Side-chain replacements in a nanobody against ribosomal RNA small subunit methyltransferase E

The target was ribosomal RNA small subunit methyltransferase E from Chitinophagaceae.

Target sequence: MQLPFFYINNYSPGQKSMVLDENNSRHIVQVLRMETGERLHLTDGCGHLLTAIVTNPHKKHCEVAIEHSEFIPPAHPQITIAIALLKNASRFEWFLEKATEIGVHAIVPLITDRTEKIRTKTERLQNILVSALLQSRQVWLPQLPEPAKFTDFMNGPEWQTTPQKFIAHCLEHEKASLRQQSINNNTILLIGPEGDFTTNEIGAALENGYKAVTLGETRLRSETAGVVAAVLLCIK

Starting nanobody, numbered sequentially along the chain: QLQLVESGGGLVQAGGSLRLSCTASGSTHAMGWFRQGPGKEREFVAYIFVKSGVTYYADSVKGRFTISRDNAKNTLYLQMNSLKSEDTAVYYCAAMVSKPNRLLVWGKGTRVTVSS

The two are predicted to dock like this:
Amino acid sequence: MQLPFFYINNYSPGQKSMVLDENNSRHIVQVLRMETGERLHLTDGCGHLLTAIVTNPHKKHCEVAIEHSEFIPPAHPQITIAIALLKNASRFEWFLEKATEIGVHAIVPLITDRTEKIRTKTERLQNILVSALLQSRQVWLPQLPEPAKFTDFMNGPEWQTTPQKFIAHCLEHEKASLRQQSINNNTILLIGPEGDFTTNEIGAALENGYKAVTLGETRLRSETAGVVAAVLLCIK
Amino acid sequence: QLQLVESGGGLVQAGGSLRLSCTASGSTHAMGWFRQGPGKEREFVAYIFVKSGVTYYADSVKGRFTISRDNAKNTLYLQMNSLKSEDTAVYYCAAMVSKPNRLLVWGKGTRVTVSS
């Protein structure tokens, strides 16, 4: 039986004890009915796996002692999926959940020419990542930066030095199969909106060292393409 | 954006020592070293958390490598002793920026070659 697993965002390495937040406290004390001396696992989403013991089963301010701290290094290569925001928020949120389960390092929401402007709730999206992290029992939370305009992403120095860069699109163009690419270093893959990338956007990506790829022989919805890409890049 | 500059790589005979350095251009929560040998995946070497000074090491380097930091210079060190040919790799500095985003940033790497 696996120990219960919770997320904390305020762990300092070397810390011997913690007061847990109200949501975790209610779950531990009221839902699981855990008592003093019982063990649980915690992660900070930054590589730590903690083993902790309940010391005060307070319903709102549960206290634990940290018995053991393990650091699990991040996976390599780090895979970044830059994906256009979708009109349907549920489809985008589904992608976030599945990409997290698969182990994507970073998800960059893009605003492309054919992306309709939508509001996003940062706290909600972070909660989706955390829930998927805990369900998959991982200790590294994917990075989810603020949405970036396609042109700003292309011109941003942060991504220019990434060794392997790919763009998936449906337009007629000479394309390699992503499945046949050797992925052995940090990698970015671009996924377009429902209407695909424009010819100008594809051209700009190619000028910035991106290689055009196909994910398969059938046309995929953006969120499906994102998950297929995550599998092909992360699972070897 | 945080920048990391590594130095100290080079050619050294087996059994020898090297000291790598990495200077960060801004605040970091934690810093570490990773390495990638020929034809291998990049692997964790050592990590240090800035405020607490807590360190973590890969099993393959425990007792031979020491990670440390000069807080005043914002500089990370890796002292590598008793080097073996399998330590031949490009060594990458990595840093986790301060909250809230905890972004992981990488240096460009410095090559270490251990000859027999």
């Amino acid at each position: 039986m696996q120990l219960p697993f919770f997320y904390i965002n305020n762990y300092s390495p070397g810390q011997k004890s913690m007061v847990l937040d109200e949501n975790n406290s209610r779950h531990i004390v009221q839902v699981l009915r855990m008592e003093t001396g019982e063990r649980l696992h915690l992660t900070d989403g930054c590589g730590h796996l903690l083993t902790a013991i309940v010391t005060n089963p307070h319903k709102k301010h549960c206290e634990v002692a940290i018995e053991h701290s393990e650091f699990i290094p991040p996976a390599h290569p780090q895979i970044t999926i830059a994906i256009a925001l979708l009109k349907n928020a549920s489809r985008f949120e589904w992608f976030l959940e599945k990409a997290t389960e698969i182990g994507v390092h970073a998800i960059v929401p893009l605003i492309t020419d054919r992306t309709e402007k939508i509001r996003t709730k940062t706290e909600r999206l972070q909660n989706i990542l955390v829930s998927a992290l805990l369900q998959s029992r991982q200790v590294w939370l994917p990075q989810l930066p603020e949405p970036a305009k396609f042109t700003d992403f292309m011109n941003g120095p942060e991504w220019q030095t990434t060794p392997q860069k790919f763009i998936a699109h449906c337009l007629e163009h000479e394309k390699a199969s992503l499945r046949q690419q050797s992925i052995n270093n940090n990698t970015i893959l671009l996924i377009g909106p429902e209407g695909d990338f424009t010819t100008n956007e594809i051209g700009a990506a190619l000028e910035n060292g991106y290689k055009a790829v196909t994910l398969g022989e059938t046309r995929l919805r953006s969120e499906t393409a994102g998950v297929v890409a995550a599998v092909l890049l992360c699972i070897k | 954006q945080l920048q990391l500059v590594e130095s100290g790589g080079g050619l050294v005979q087996a059994g020898g020592s090297l000291r790598l350095s990495c200077t960060a251009s801004g605040s970091t929560h934690a810093m570490g070293w990773f390495r990638q040998g020929p034809g291998k995946e990049r692997e964790f070497v050592a990590y240090i958390f800035v405020k607490s000074g807590v360190t973590y090491y890969a099993d393959s380097v425990k007792g031979r490598f020491t990670i440390s930091r000069d807080n005043a210079k914002n500089t990370l060190y890796l002292q590598m002793n008793s080097l073996k040919s399998e330590d031949t790799a490009v060594y990458y500095c990595a840093a986790m920026v301060s909250k809230p985003n905890r972004l992981l940033v990488w240096g460009k790497g410095t090559r270490v070659t251990v000859s027999s």

All structures and effects described here were computed by a predictive model, not measured, and may not reflect real binding.

For the K99H mutant, the interface with the target was predicted to bind about as well as that of the starting design, which remained the reference. Position 99 lay in CDR3, the nanobody's third binding loop, and neither lysine nor histidine held a steady contact there. Binder R102 gained hydrogen bonds to the backbone of target G45 and L141, without evident benefit.

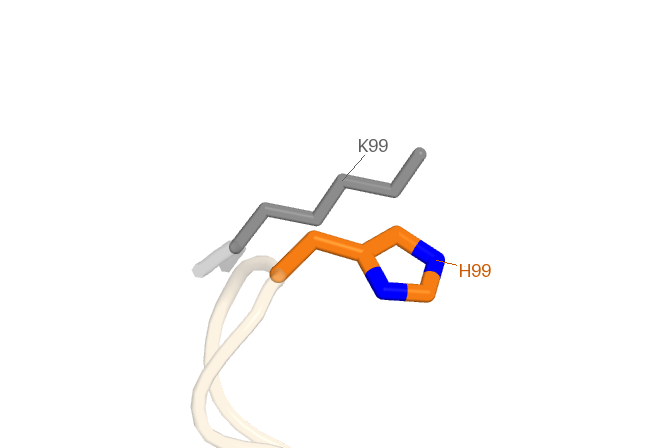
K99H, with no target residue near enough to draw; close-ups show the old side chain in gray, the new in orange and target residues in blue. These views use one predicted model apiece and draw its polar contacts as dashes; some don't hold up in repeat predictions, and the text doesn't count them.

The Y56P mutant, modelled in complex with the target, was seemingly a weaker binder than the reference. Y56, at the end of CDR2, had rested against target H48 and F71 and hydrogen-bonded to S69. With proline, which lacks the aromatic ring and hydroxyl and constrains the backbone, the nanobody could not be placed reliably.

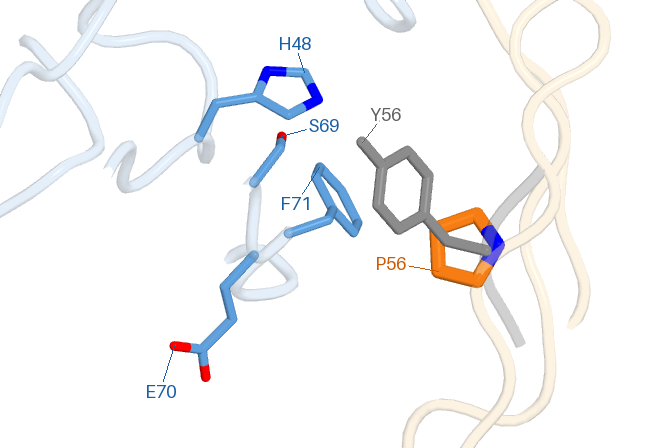
Y56P beside target H48, S69, E70 and F71.

The Y56I mutant was predicted to associate far less readily than the reference. Again no dependable binding geometry emerged. Isoleucine is hydrophobic but branched, so the result suggested that target H48 and F71 called for something more specific, probably a flat ring with a polar tip.

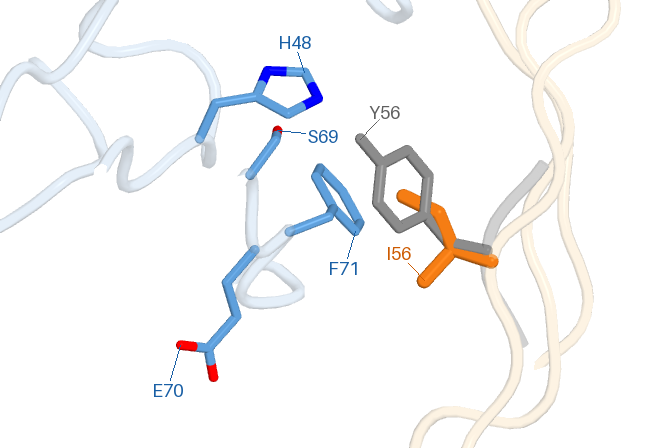
Y56I beside target H48, S69, E70 and F71.

For the L104Q mutant, the computed interface bound far better, and it became the reference. In CDR3, leucine had lain against target P74, whereas glutamine only grazed Q78 and H105. Elsewhere, binder Q1 met target P157 and binder E41 formed a salt bridge with target K236, while binder F34 left target P73 and binder Y56 lost its bond to S69. The gain may have come from this redistribution more than from the glutamine's own contacts.

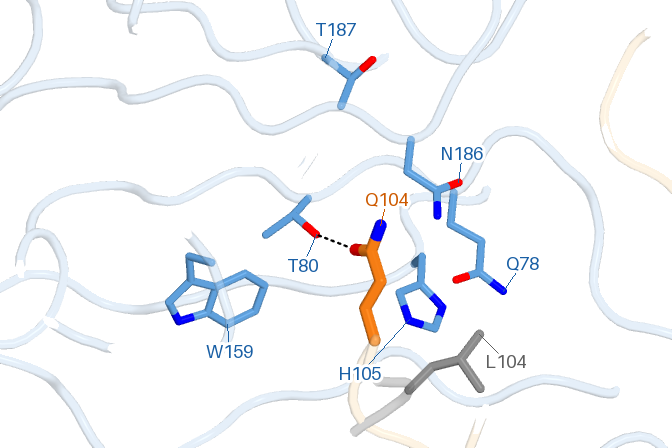
L104Q with target residues including Q78, H105 and W159.

The K99T mutant appeared a stronger binder in the model and was carried forward alongside L104Q. In the reference, K99 had hydrogen-bonded to the backbone of target N9, whereas the shorter, uncharged threonine made no lasting contact. The contacts did not explain the improvement.

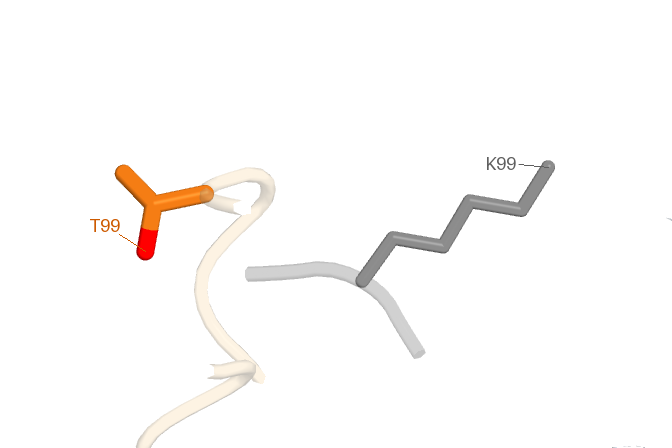
K99T, with no target residue near enough to draw.

The N101D mutant was expected to associate far less readily than the reference. N101, in CDR3, had hydrogen-bonded to target Q126 and lain against L144 and P145. Aspartate only brushed target H105 and Q143, and the nanobody shifted. Exchanging an amide for a carboxylate removes a hydrogen-bond donor and adds a charge, which may have suited this arrangement poorly.

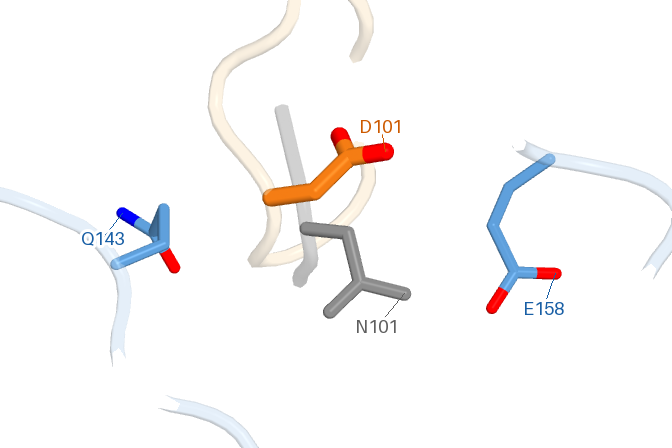
N101D near target Q143 and E158.

For the Q104L mutant, predicted binding was far worse than for the reference. Q104 had by now formed a backbone hydrogen bond to target Q143. Leucine returned to target P74, with its backbone bonded to Q78, while binder N101 lost target P145 and binder L103 lost target W159. In this background, leucine seemed to draw the loop away from useful contacts.

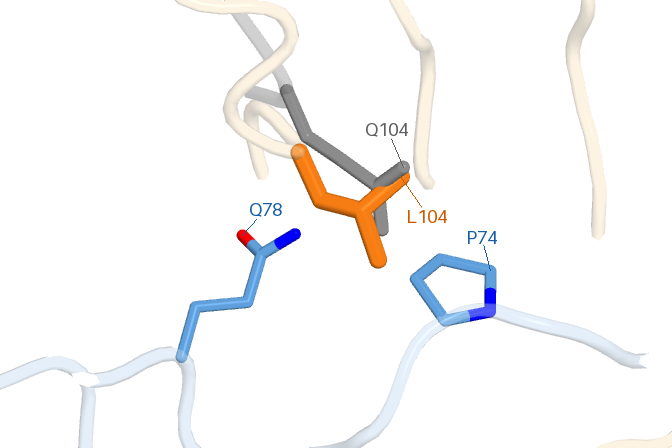
Q104L near target P74 and Q78.

The Y56G mutant, modelled with the target, seemed a much weaker binder than the reference. Tyrosine had hydrogen-bonded to target H48 and leaned on F71. Removing the side chain left the complex uncertain, as proline and isoleucine had, which strengthened the case for tyrosine itself.

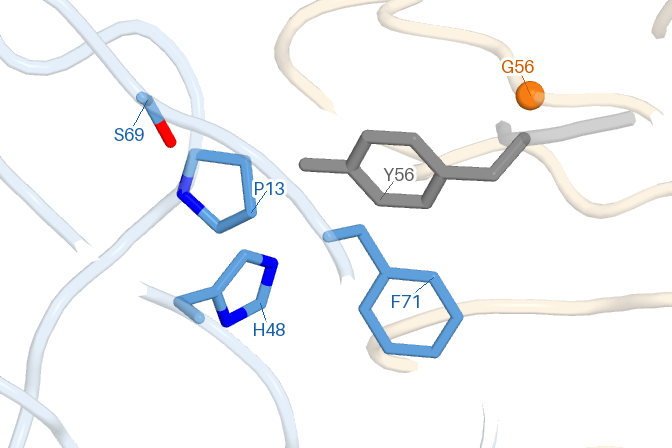
Y56G with target P13, H48, S69 and F71.

The V54S+M96I+L103F mutant was predicted to associate far less readily than the reference. Binder V54 had covered target P13, M96 had lain against target C46 and W140, and L103 against target Q143 and W159. No trustworthy pose was found. Making the first side chain polar and reshaping the others probably disturbed hydrophobic packing, but their separate effects could not be told apart.

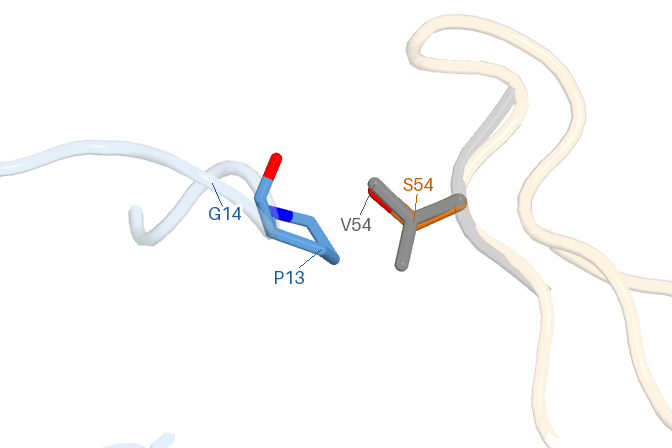
V54S, overlaid on the reference pose, near target P13 and G14.

For the H29Y+N101W+Q104D mutant, the interface was computed to bind far worse than that of the reference. H29, in CDR1, had only skimmed target C46, whereas binder N101 and Q104 had engaged target Q126 and the stretch from Q143 to P145. The mutant could not be positioned with confidence. A bulky indole or a new charge beside that stretch may have been responsible.

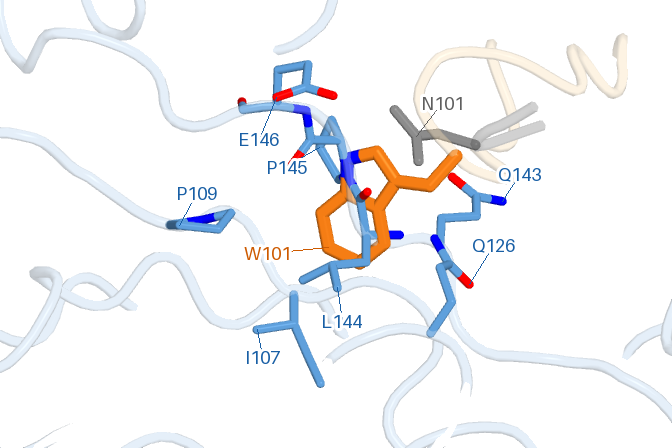
N101W, overlaid on the reference pose, among target residues including Q126, Q143, L144 and P145.

The H29Y+N101D+Q104L mutant, modelled in the complex, was seemingly a stronger binder and became the reference. The nanobody shifted, leaving Y29 in light contact with target Y11 and P13, and D101 with target Q143. L104 settled against target P74, its backbone bonded to Q78. Binder Y47 also reached P74, binder T99 met target C46, and binder S52 exchanged packing against target P13 for a hydrogen bond to its backbone.

N101D and Q104L had each been strongly unfavorable alone in the same background, so the predicted effects were not additive. The combination may have supported a different seating of the nanobody. H29Y was never tested alone and could not be given the credit.

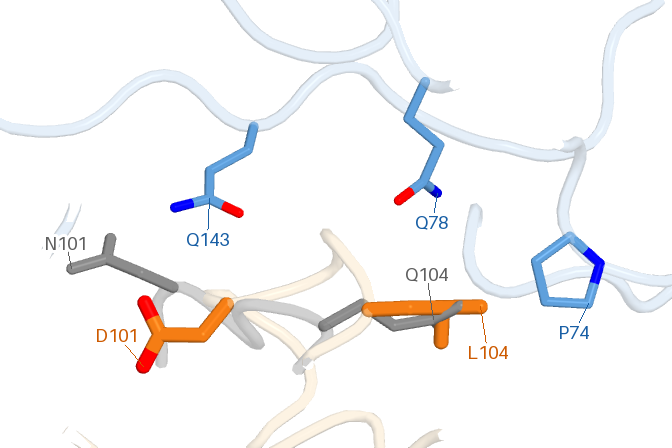
N101D+Q104L with target P74, Q78 and Q143.

The L103F mutant was expected to associate far less readily than this reference. Leucine had nestled among target Q78, H105, A106 and W159, with its backbone bonded to Q143. Phenylalanine touched only target H105 and N186 and lost that bond. The larger, rigid ring apparently did not fit the space that leucine had filled.

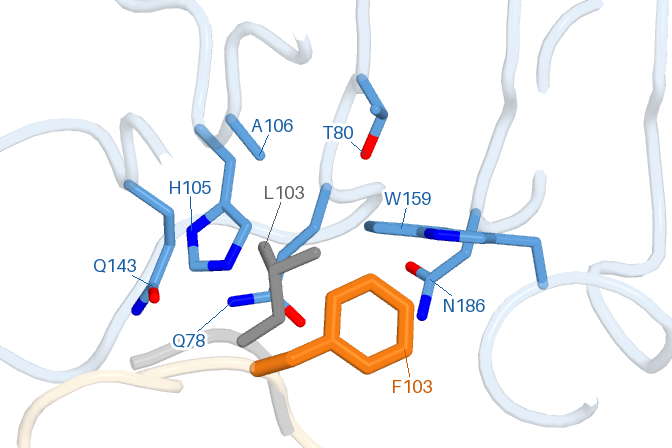
L103F among target residues including Q78, H105, A106, W159 and N186.

For the R102E mutant, the modelled interface bound far worse than that of the reference. R102 had lain along target C46 and L141, hydrogen-bonded to the backbone of L141 and P142, and bonded through its own backbone to Q143. Glutamate gave no reliable complex, plausibly because a carboxylate cannot donate hydrogen bonds to backbone carbonyls as arginine can.

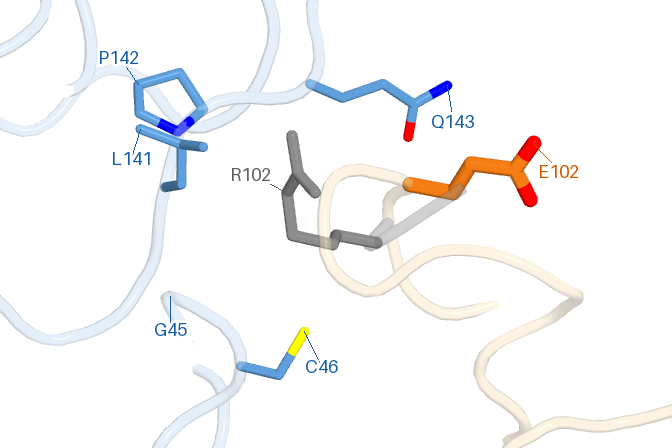
R102E, overlaid on the reference pose, with target G45, C46, L141, P142 and Q143.

The F49Y+S52V+P100W mutant appeared in the model to be a much weaker binder than the reference. In CDR2, Y49 kept phenylalanine's contacts with target P13 and H48 and added a hydrogen bond to H48, but lost F71. V52 lost serine's bond to the target P13 backbone. W100 formed a backbone bond to target Q143, which proline had only grazed, while binder Y56 lost its bond to H48. The new hydrogen bonds evidently did not offset the losses, though no single replacement could be blamed.

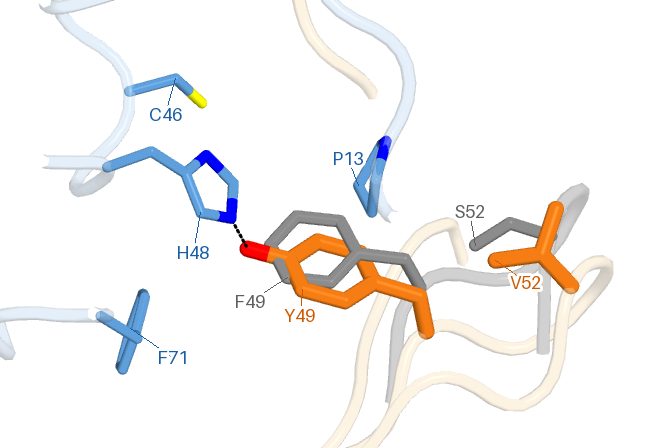
F49Y+S52V with target P13, C46, H48 and F71.

The R102L mutant was predicted to associate far less readily than the reference. Leucine still touched target C46 but made none of arginine's hydrogen bonds, and binder M96 and T99 both lost hold of C46. Together with R102E, this suggested that the site needed arginine's reach and hydrogen-bond donors, and that avoiding a negative charge was not enough.

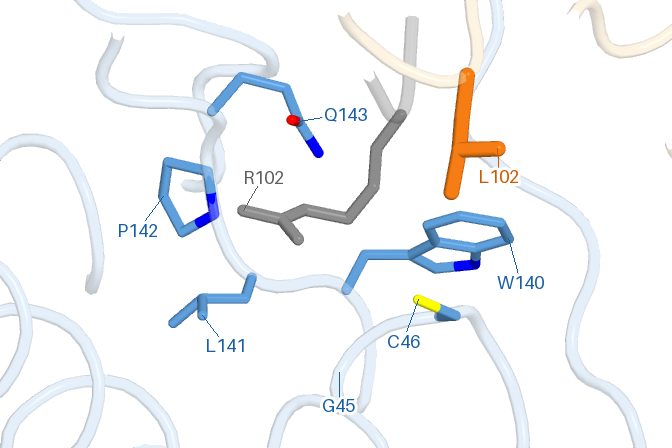
R102L with target residues including C46, L141, P142 and Q143.

For the S52D mutant, computed binding was far worse than for the reference. Aspartate rested against target P13 without serine's hydrogen bond to its backbone. Binder F34 and Y47 also left target P74, and binder F44 left target F71. Like valine, aspartate lacks a side-chain donor, so a small hydroxyl group seemed the better match here.

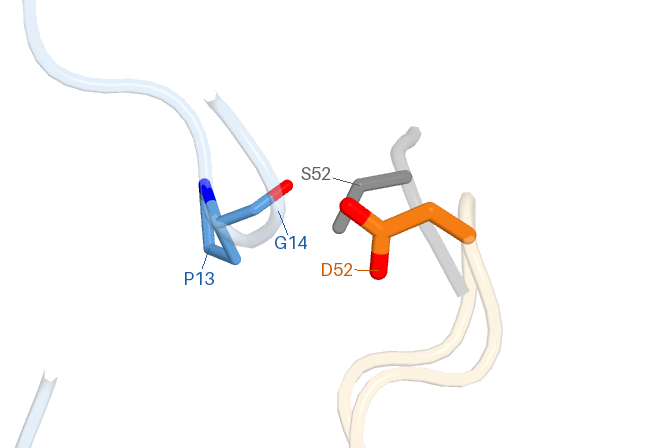
S52D beside target P13 and G14.

The D101R+R102P+L103F mutant, modelled with the target, was seemingly a far weaker binder than the reference. R101, like aspartate, made only glancing contacts. P102 touched target C46 and W140 and kept the backbone bond to Q143, but lost the bonds to L141 and P142. F103 lay against target Q143 alone. These losses echoed the single replacements at 102 and 103, while the effect of D101R remained unresolved.

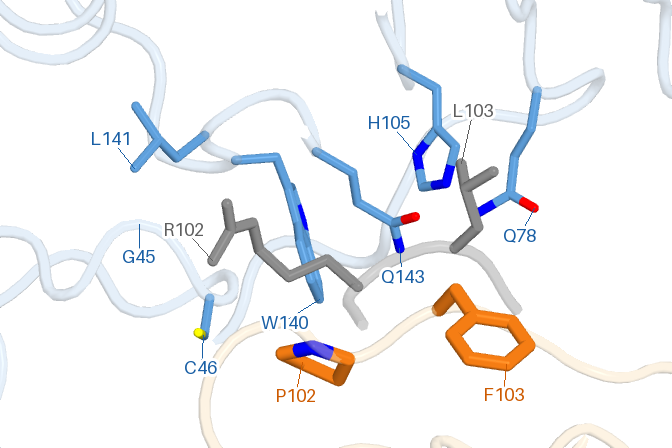
R102P+L103F among target residues including C46, H105, W140, L141 and Q143.

The best design overall differed from the start by H29Y+K99T+N101D, position 104 having returned to leucine. It was predicted to bind far better than the start, with a confidently modelled interface.

Best design: QLQLVESGGGLVQAGGSLRLSCTASGSTYAMGWFRQGPGKEREFVAYIFVKSGVTYYADSVKGRFTISRDNAKNTLYLQMNSLKSEDTAVYYCAAMVSTPDRLLVWGKGTRVTVSS

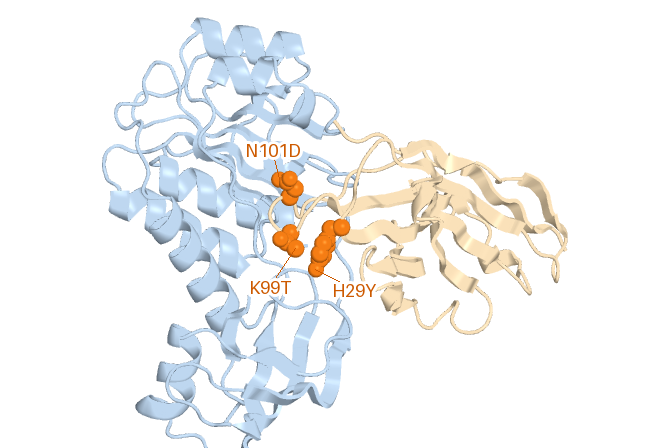
The whole complex, with the target in pale blue, the binder in pale orange and the side chains of H29Y+K99T+N101D as orange spheres.

The predictions favored a binder that covered the target's rings with aromatic and aliphatic side chains. Binder F34, F44, Y47 and L104 lay over the target patch of F71, P73 and P74, with binder R42 and W106 against target H76. Binder F49, V54 and Y56 covered the patch of target P13, H48 and F71, and binder M96 met target C46 and W140.

The clearest predicted preferences in the binder were for tyrosine at 56, a small hydrogen-bond donor at 52, arginine at 102 to reach the target backbone at L141 and P142, and leucine at 103 to fit beside target H105 and W159. The predictions disfavored removing the ring at 56, placing an acid at 52 or 102, making 102 purely hydrophobic, and enlarging 103 to phenylalanine. Threonine was preferred to lysine at 99. Y29, D101 and L104 were favored as a set, whereas introducing either of the last two alone sharply weakened predicted binding.